# Nanobody mutations against an HPt domain-containing protein

Target, an HPt domain-containing protein from unclassified Bacteroidota: MNSNKYKYINLSYLNEVADGNKDLIIELIEIFKSQIPEFNDLFNSYFASSNWYQIGLVAHKAKSSVAVIGMSKLADDLKILETLSKNSEKIDTYQAYIDNFNESTKHAVSELDDYISKI

Starting nanobody, numbered sequentially like the target: QVQLQESGGGLVQAGGSLRLSCAGSGRTNSDLLYAWFRQAPGKEREFVSSIRMKGGSTVYRDSVKGRFTIARDNAANAVYLQMNSLKPEDTAVYYCAALGTFGLLFYWGQGTQVTVSS

In silico complex, binder last:
Amino acid sequence: MNSNKYKYINLSYLNEVADGNKDLIIELIEIFKSQIPEFNDLFNSYFASSNWYQIGLVAHKAKSSVAVIGMSKLADDLKILETLSKNSEKIDTYQAYIDNFNESTKHAVSELDDYISKI
Amino acid sequence: QVQLQESGGGLVQAGGSLRLSCAGSGRTNSDLLYAWFRQAPGKEREFVSSIRMKGGSTVYRDSVKGRFTIARDNAANAVYLQMNSLKPEDTAVYYCAALGTFGLLFYWGQGTQVTVSS
């Protein structure tokens, strides 16, 4: 629908919620950015302690956050991780999902910073 | 699930003051952000003010800056909007909204009417 110049993010939803208020959308973006290290810490800690079900709970919450900023591919990946980890299935793949989350969110932060600089 | 209850609306003369309250229940006071929005008849909903529950950072719509003050009470899981120097253009239904600890989803209250007579 909207012309989106970004590869990882789509801010159509945030712009709708913010109702055109740039200060609010910046605040919401800063909140998202602050959540990333918390998600990464939880993923790494639960993986290291073999708490597979807890990884699924983190994936569920992270999925909601990334979906709101339009990271639909990452949201789909996190839905898969949630299902797998809640069932302790394919454990050897979890690190790859966690790594993908870390890398994709780094790219998203770069795009979010670019967006903030231009509004 | 967060439940939000607004109160404090009413009828006031231009130049007067009102204090809106929004009490959250069903969740801890670890919510990330509370916000006030308003919607006048026939207009789109618009942002008024927000406060981060951690750190207390505030944002205001330009048209209310200096007249409205948002405040928090983390122990009560509540926020307040002090509205001074009210103008007829401030007439609207005021909605409280909250953003939870995880995810960027707003939970909305039912709204409270503010009417400012000239």

All structures and binding outcomes here come from computation, not measurement.

## Trial 1: R to N at position 52, F to V at position 102, G to T at position 103

If we introduced these mutations into the template (the best design so far, here the starting nanobody), should we expect it to improve?

Prediction: No, expect a decline. In the template, R52 in CDR2 forms a salt bridge with target E27 and rests against target I31. In CDR3, F102 lies against target F39 and K61, and the G103 backbone hydrogen-bonds to target S65. The variant has no reliable modelled pose, and no single mutation can be blamed. The template stays.

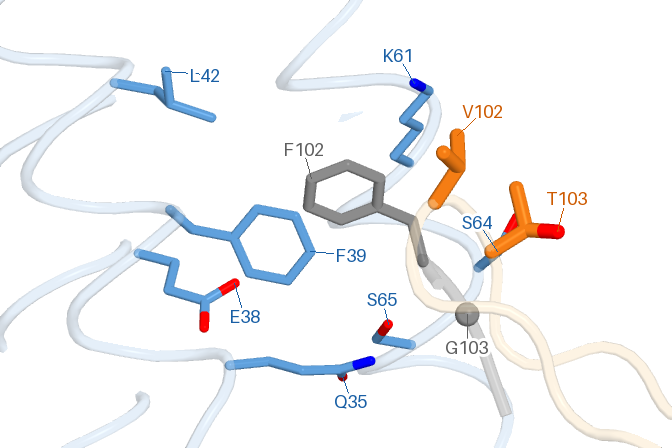
F to V at position 102 and G to T at position 103, overlaid on the earlier pose near target F39, K61 and S65, with old side chains gray, new ones orange and target residues blue. The close-ups each come from a single predicted structure, whose polar contacts are dashed; the discussion ignores those that don't recur across predictions.

## Trial 2: G to S at position 103

Any binding penalty from G to S at position 103?

Prediction: None; it's a bonus. The backbone hydrogen bond to target S65 gives way to light contact with target Q35 and S65, which does not explain the gain. Serine may restrain the loop while remaining small enough to fit. This becomes the template.

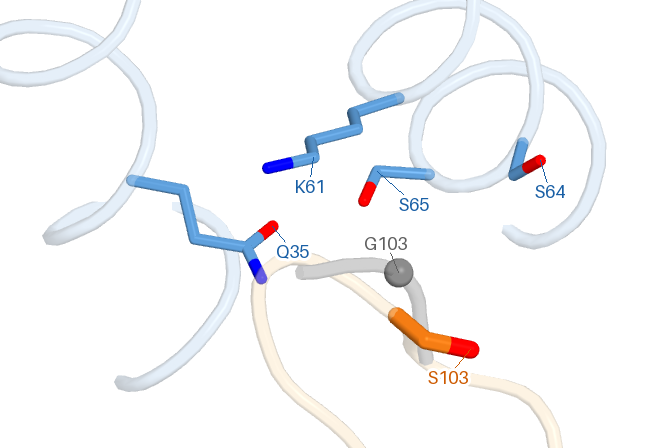
G to S at position 103, with target Q35, K61, S64 and S65.

## Trial 3: L to N at position 105

Is L to N at position 105 harmful or helpful?

Prediction: Helpful, apparently. This CDR3 leucine lies against target Y13 and V68, whereas asparagine hydrogen-bonds to target S64. The backbone of framework residue F47 also gains a hydrogen bond to target D19, while binder F106 leaves target L28. The new polar contacts seem to outweigh the lost packing, and N105 is carried forward.

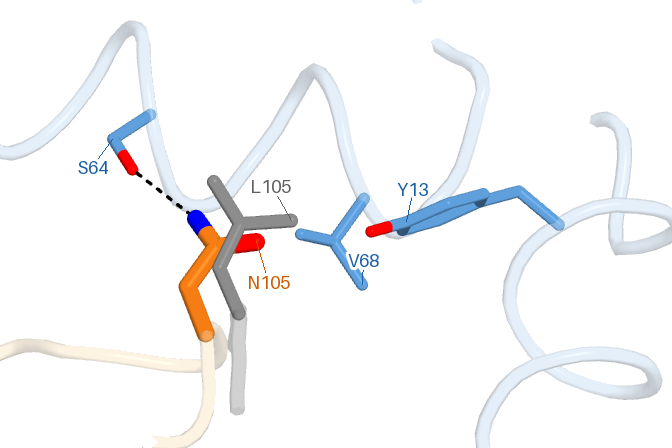
L to N at position 105, with target Y13, S64 and V68.

## Trial 4: L to I at position 32, F to L at position 102, N to P at position 105

Is it true that these mutations would leave binding unaffected?

Prediction: No, binding would drop. Binder position 32, in CDR1, loses its light contact with target I31. Position 102 trades packing against target E38, F39, L42 and K61 for glancing contacts, and proline cannot keep the hydrogen bond to target S64.

The pose shifts. Binder D31 gains a hydrogen bond to target S34, and binder L104 leaves target I31, F32 and I69 for Y13. Losing that hydrophobic seat may be costly, though no one mutation is isolated. The template stays.

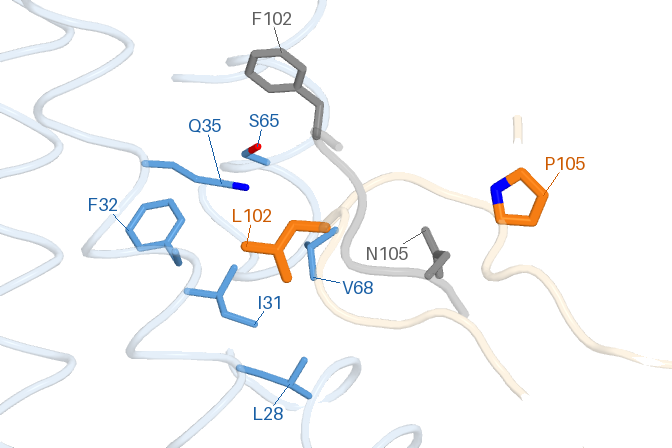
F to L at position 102 and N to P at position 105, with the old binder overlaid on the new pose near target I31, F32, Q35 and S65.

## Trial 5: S to I at position 30, S to R at position 57, F to L at position 102

Does this variant gain or lose affinity for the target?

Prediction: It gains affinity. Binder position 30, in CDR1, makes no lasting contact either way. In CDR2, R57 replaces a hydrogen bond to target E27 with a salt bridge. L102 keeps the packing against target E38 and F39, giving up L42 and K61 for Q35, and the binder's S103 backbone gains a hydrogen bond to target Q35. Charge pairing plausibly helps, but the credit belongs to the set, and all three enter the template.

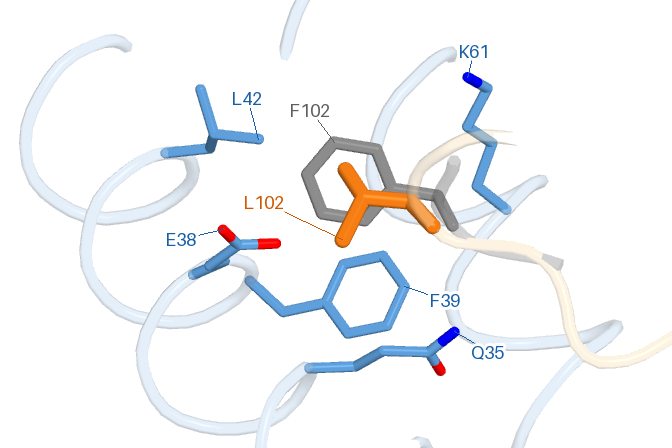
F to L at position 102, with target Q35, E38, F39, L42 and K61.

## Trial 6: T to K at position 101

Does T to K at position 101 make the nanobody bind more tightly or more loosely than the template?

Prediction: Neither; it binds about as well. Both residues at this CDR3 position only brush target K61, so the added charge appears to find no partner. The template keeps T101.

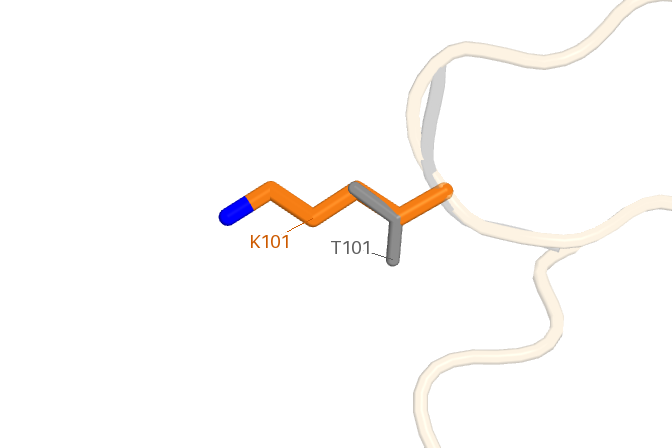
T to K at position 101, with no target residue close enough to draw.

## Trial 7: L to V at position 32

If we introduced L to V at position 32, should we expect the binder to improve?

Prediction: Yes, improvement expected. Leucine only grazes target I31, while valine settles against it. The shorter side chain probably fits this hydrophobic spot more snugly. V32 joins the template.

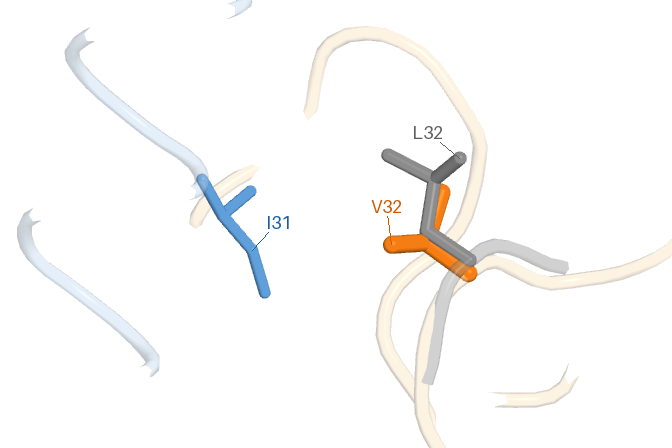
L to V at binder position 32, with target I31.

## Trial 8: R to Y at position 52

Any binding penalty from R to Y at position 52?

Prediction: Yes, a large penalty. Arginine both packs against target E27 and I31 and pairs its charge with E27. Tyrosine cannot form that salt bridge, a likely cause, though the variant yields no dependable pose to inspect. R52 stays.

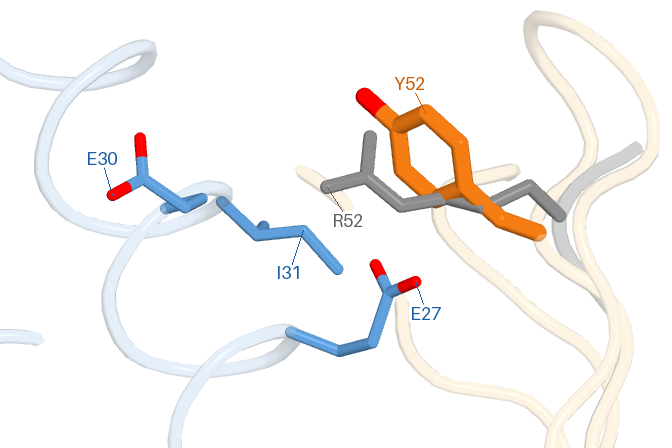
R to Y at position 52, overlaid on the earlier pose near target E27, E30 and I31.

## Trial 9: R to L at position 52

Is R to L at position 52 harmful or helpful?

Prediction: Very harmful, apparently. Leucine preserves the packing against target E27 and I31 but loses the salt bridge. Together with the tyrosine result, this suggests that the positive charge matters and packing alone is not enough. R52 stays.

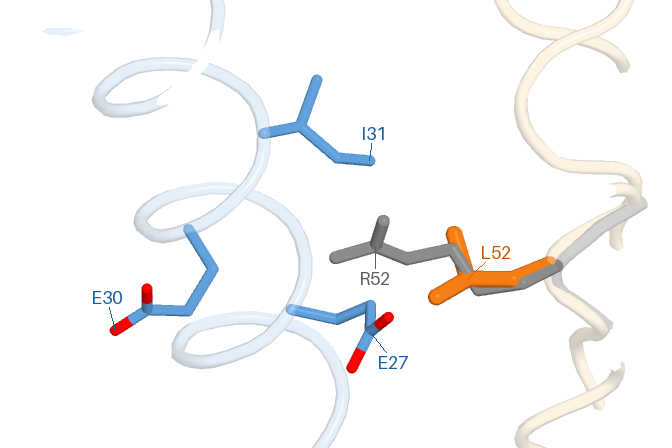
R to L at position 52, with target E27, E30 and I31.

## Trial 10: K to G at position 54, G to L at position 100, T to K at position 101

Is it true that these mutations would leave binding unaffected?

Prediction: Yes, essentially unaffected. Binder positions 54 in CDR2 and 100 in CDR3 have no persistent target contact before or after. Position 101 merely swaps a light touch on target K61 for one on E38. None is kept.

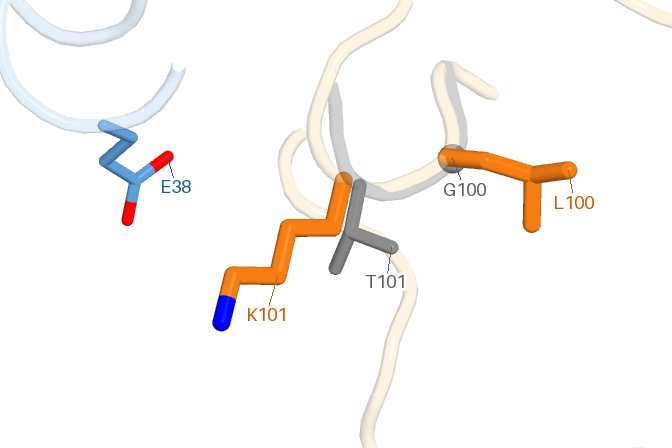
T to K at position 101 and G to L at position 100, with target E38.

## Trial 11: D to I at position 31, L to I at position 99, G to L at position 100

Does this variant gain or lose affinity?

Prediction: Neither; affinity is about unchanged. Binder positions 31 and 100 stay out of steady contact, so their added hydrophobic bulk presumably has little to cover. In CDR3, position 99 goes from skimming target L28 and I31 to packing against L28, without evident benefit. The template stays.

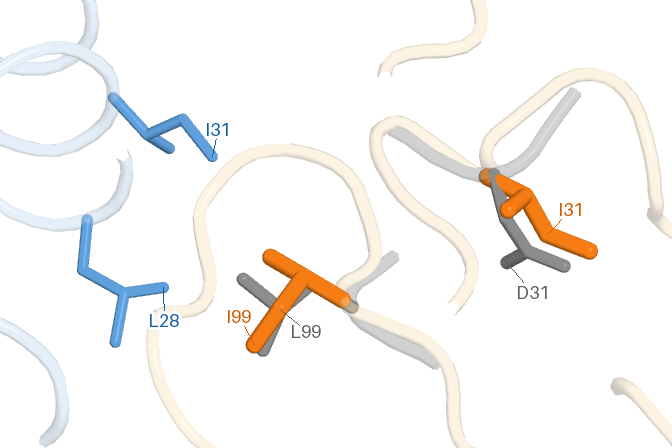
L to I at position 99 and D to I at position 31 of the binder, with target L28 and I31.

## Trial 12: L to E at position 102

Does L to E at position 102 make binding tighter or looser?

Prediction: Much looser. Leucine lies against target Q35, E38 and F39. Glutamate still packs against F39 and forms a salt bridge with target K61, but brings its negative charge close to E38. Binder S103 loses its hydrogen bond to target Q35 and binder L104 leaves target S65, although binder N105 gains a hydrogen bond to target Y13. Repulsion and lost hydrophobic character probably outweigh the gains. L102 stays.

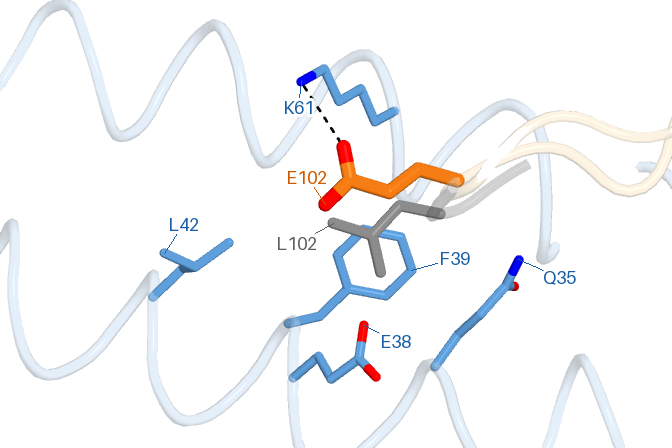
L to E at position 102, with target Q35, E38, F39 and K61.

## Trial 13: S to P at position 103

If we introduced S to P at position 103, should we expect an improvement?

Prediction: No, expect a steep decline. The backbone hydrogen bond to target Q35 disappears, leaving slight contact with target S64. Binder L104 comes off target I31 and F32, and binder F47 loses its hydrogen bond to target D19, while binder F106 regains target L28. Proline restricts the backbone and lacks an amide hydrogen, so it may distort the loop. S103 stays.

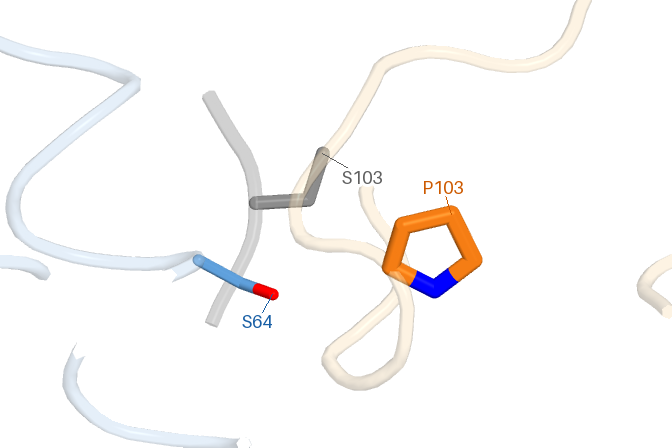
S to P at position 103, with the old binder overlaid on the new pose near target S64.

## Trial 14: D to I at position 31, L to I at position 99, T to K at position 101

Any binding penalty from this combination?

Prediction: Yes, a penalty. Binder position 31 remains out of contact, while I99 packs more closely against target L28 and I31. K101 now lies against target E38, forms a salt bridge with it and makes a backbone hydrogen bond to target Q35. Binder V59 gains contact with target E27, but binder L102 loses target Q35. These mostly added contacts do not explain the decline, especially as each mutation appeared earlier in a neutral variant. The template stays.

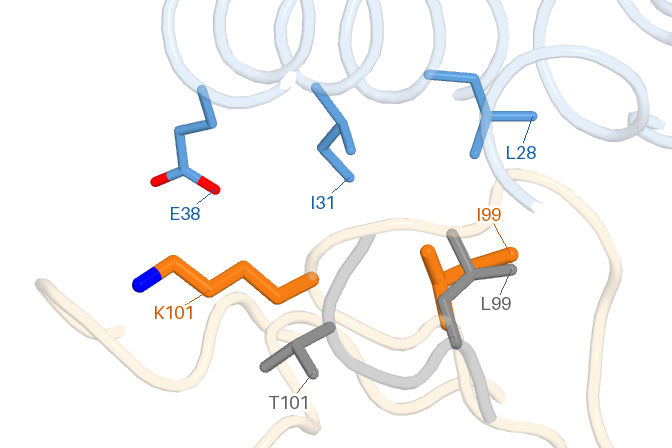
T to K at position 101 and L to I at position 99, with target L28, I31 and E38.

## Trial 15: L to T at position 102

Is L to T at position 102 harmful or helpful?

Prediction: Strongly harmful, apparently. Threonine packs against target K61 instead of Q35, E38 and F39. It is probably too short and polar to cover the F39 ring as leucine does. L102 stays.

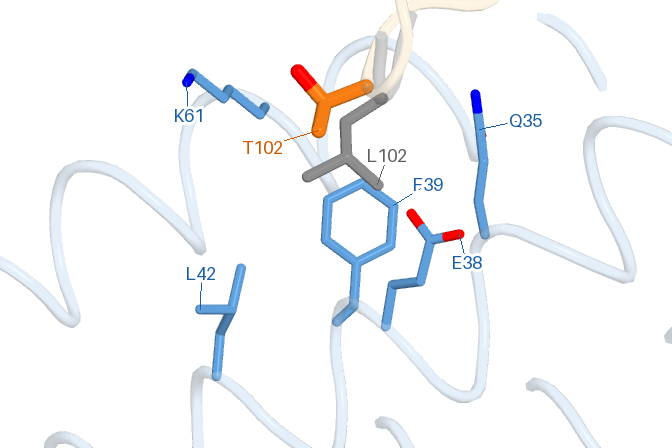
L to T at position 102, with target Q35, E38, F39 and K61.

## Trial 16: L to R at position 102

Is it true that L to R at position 102 would leave binding unaffected?

Prediction: No, binding would drop sharply. Arginine reaches target F39 and L42 but gives up Q35 and E38, forming no salt bridge. Binder L33 gains contact with target E27, while binder F47 loses its hydrogen bond to target D19. With both charges and threonine faring badly, position 102 seems to need a sizeable hydrophobic side chain. L102 stays.

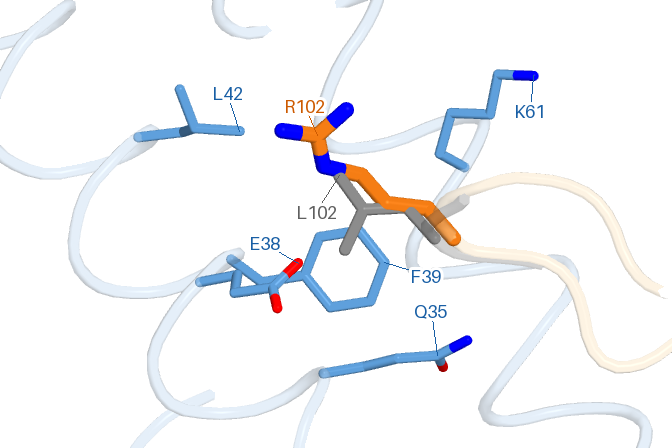
L to R at position 102, with target Q35, E38, F39 and L42.

## Trial 17: N to F at position 29, D to I at position 31, L to I at position 99

Does this variant gain or lose affinity?

Prediction: Neither; affinity stays about level. The binder's CDR1 positions 29 and 31 make no lasting contact before or after. Position 99, which skims target L28 and I31 as leucine, skims only L28 as isoleucine. The interface changes little, and the template stays.

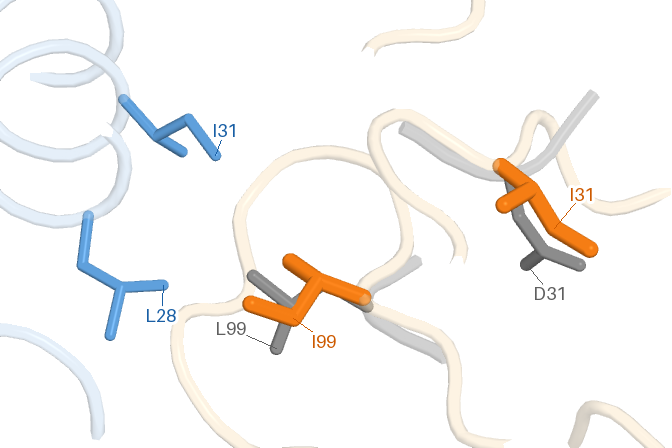
L to I at position 99 and D to I at position 31 of the binder, with target L28 and I31.

## The final design

The best design is the template from trial 7, predicted to bind far better than the starting nanobody, with a confidently modelled interface. Its new residues are I30, V32, R57, L102, S103 and N105.

Final sequence: QVQLQESGGGLVQAGGSLRLSCAGSGRTNIDVLYAWFRQAPGKEREFVSSIRMKGGRTVYRDSVKGRFTIARDNAANAVYLQMNSLKPEDTAVYYCAALGTLSLNFYWGQGTQVTVSS

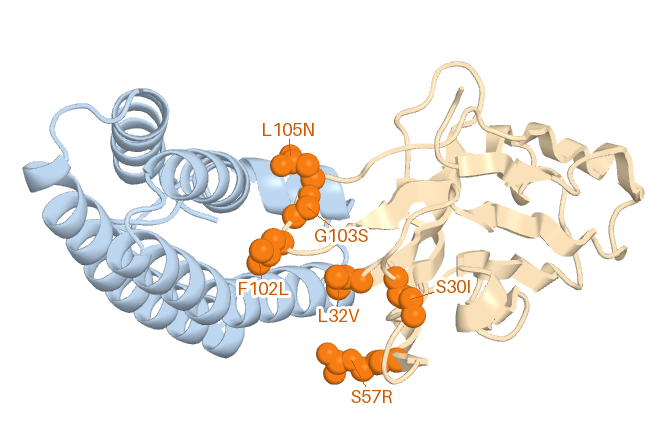
The final complex, with the target pale blue, the binder pale orange and side chains that differ from the start as orange spheres.

## What this target wants from a binder

The predictions favor positive charge facing target E27. Binder R52 has the clearest support, and R57 adds a salt bridge, though it was never tested alone. Target I31 suits hydrophobic partners, including binder L33 and a compact valine at position 32.

In CDR3, they favor a sizeable hydrophobic residue such as leucine at position 102 against target F39, a small serine at 103 with its backbone bonded to target Q35, and a polar asparagine at 105 for target S64. Binder L104, never mutated, sits among target I31, F32, S65, V68 and I69, and loses part of that seat in several poorer variants. The framework also takes part, with binder F47 against target N21 and L24, and both F47 and R61 engaging target D19.

The predictions argue against uncharged replacements for R52, charged or small polar residues at 102, and proline at 103. They show no gain from the combinations that add hydrophobic bulk at binder positions 29, 31 and 100, which make no steady contact in the template.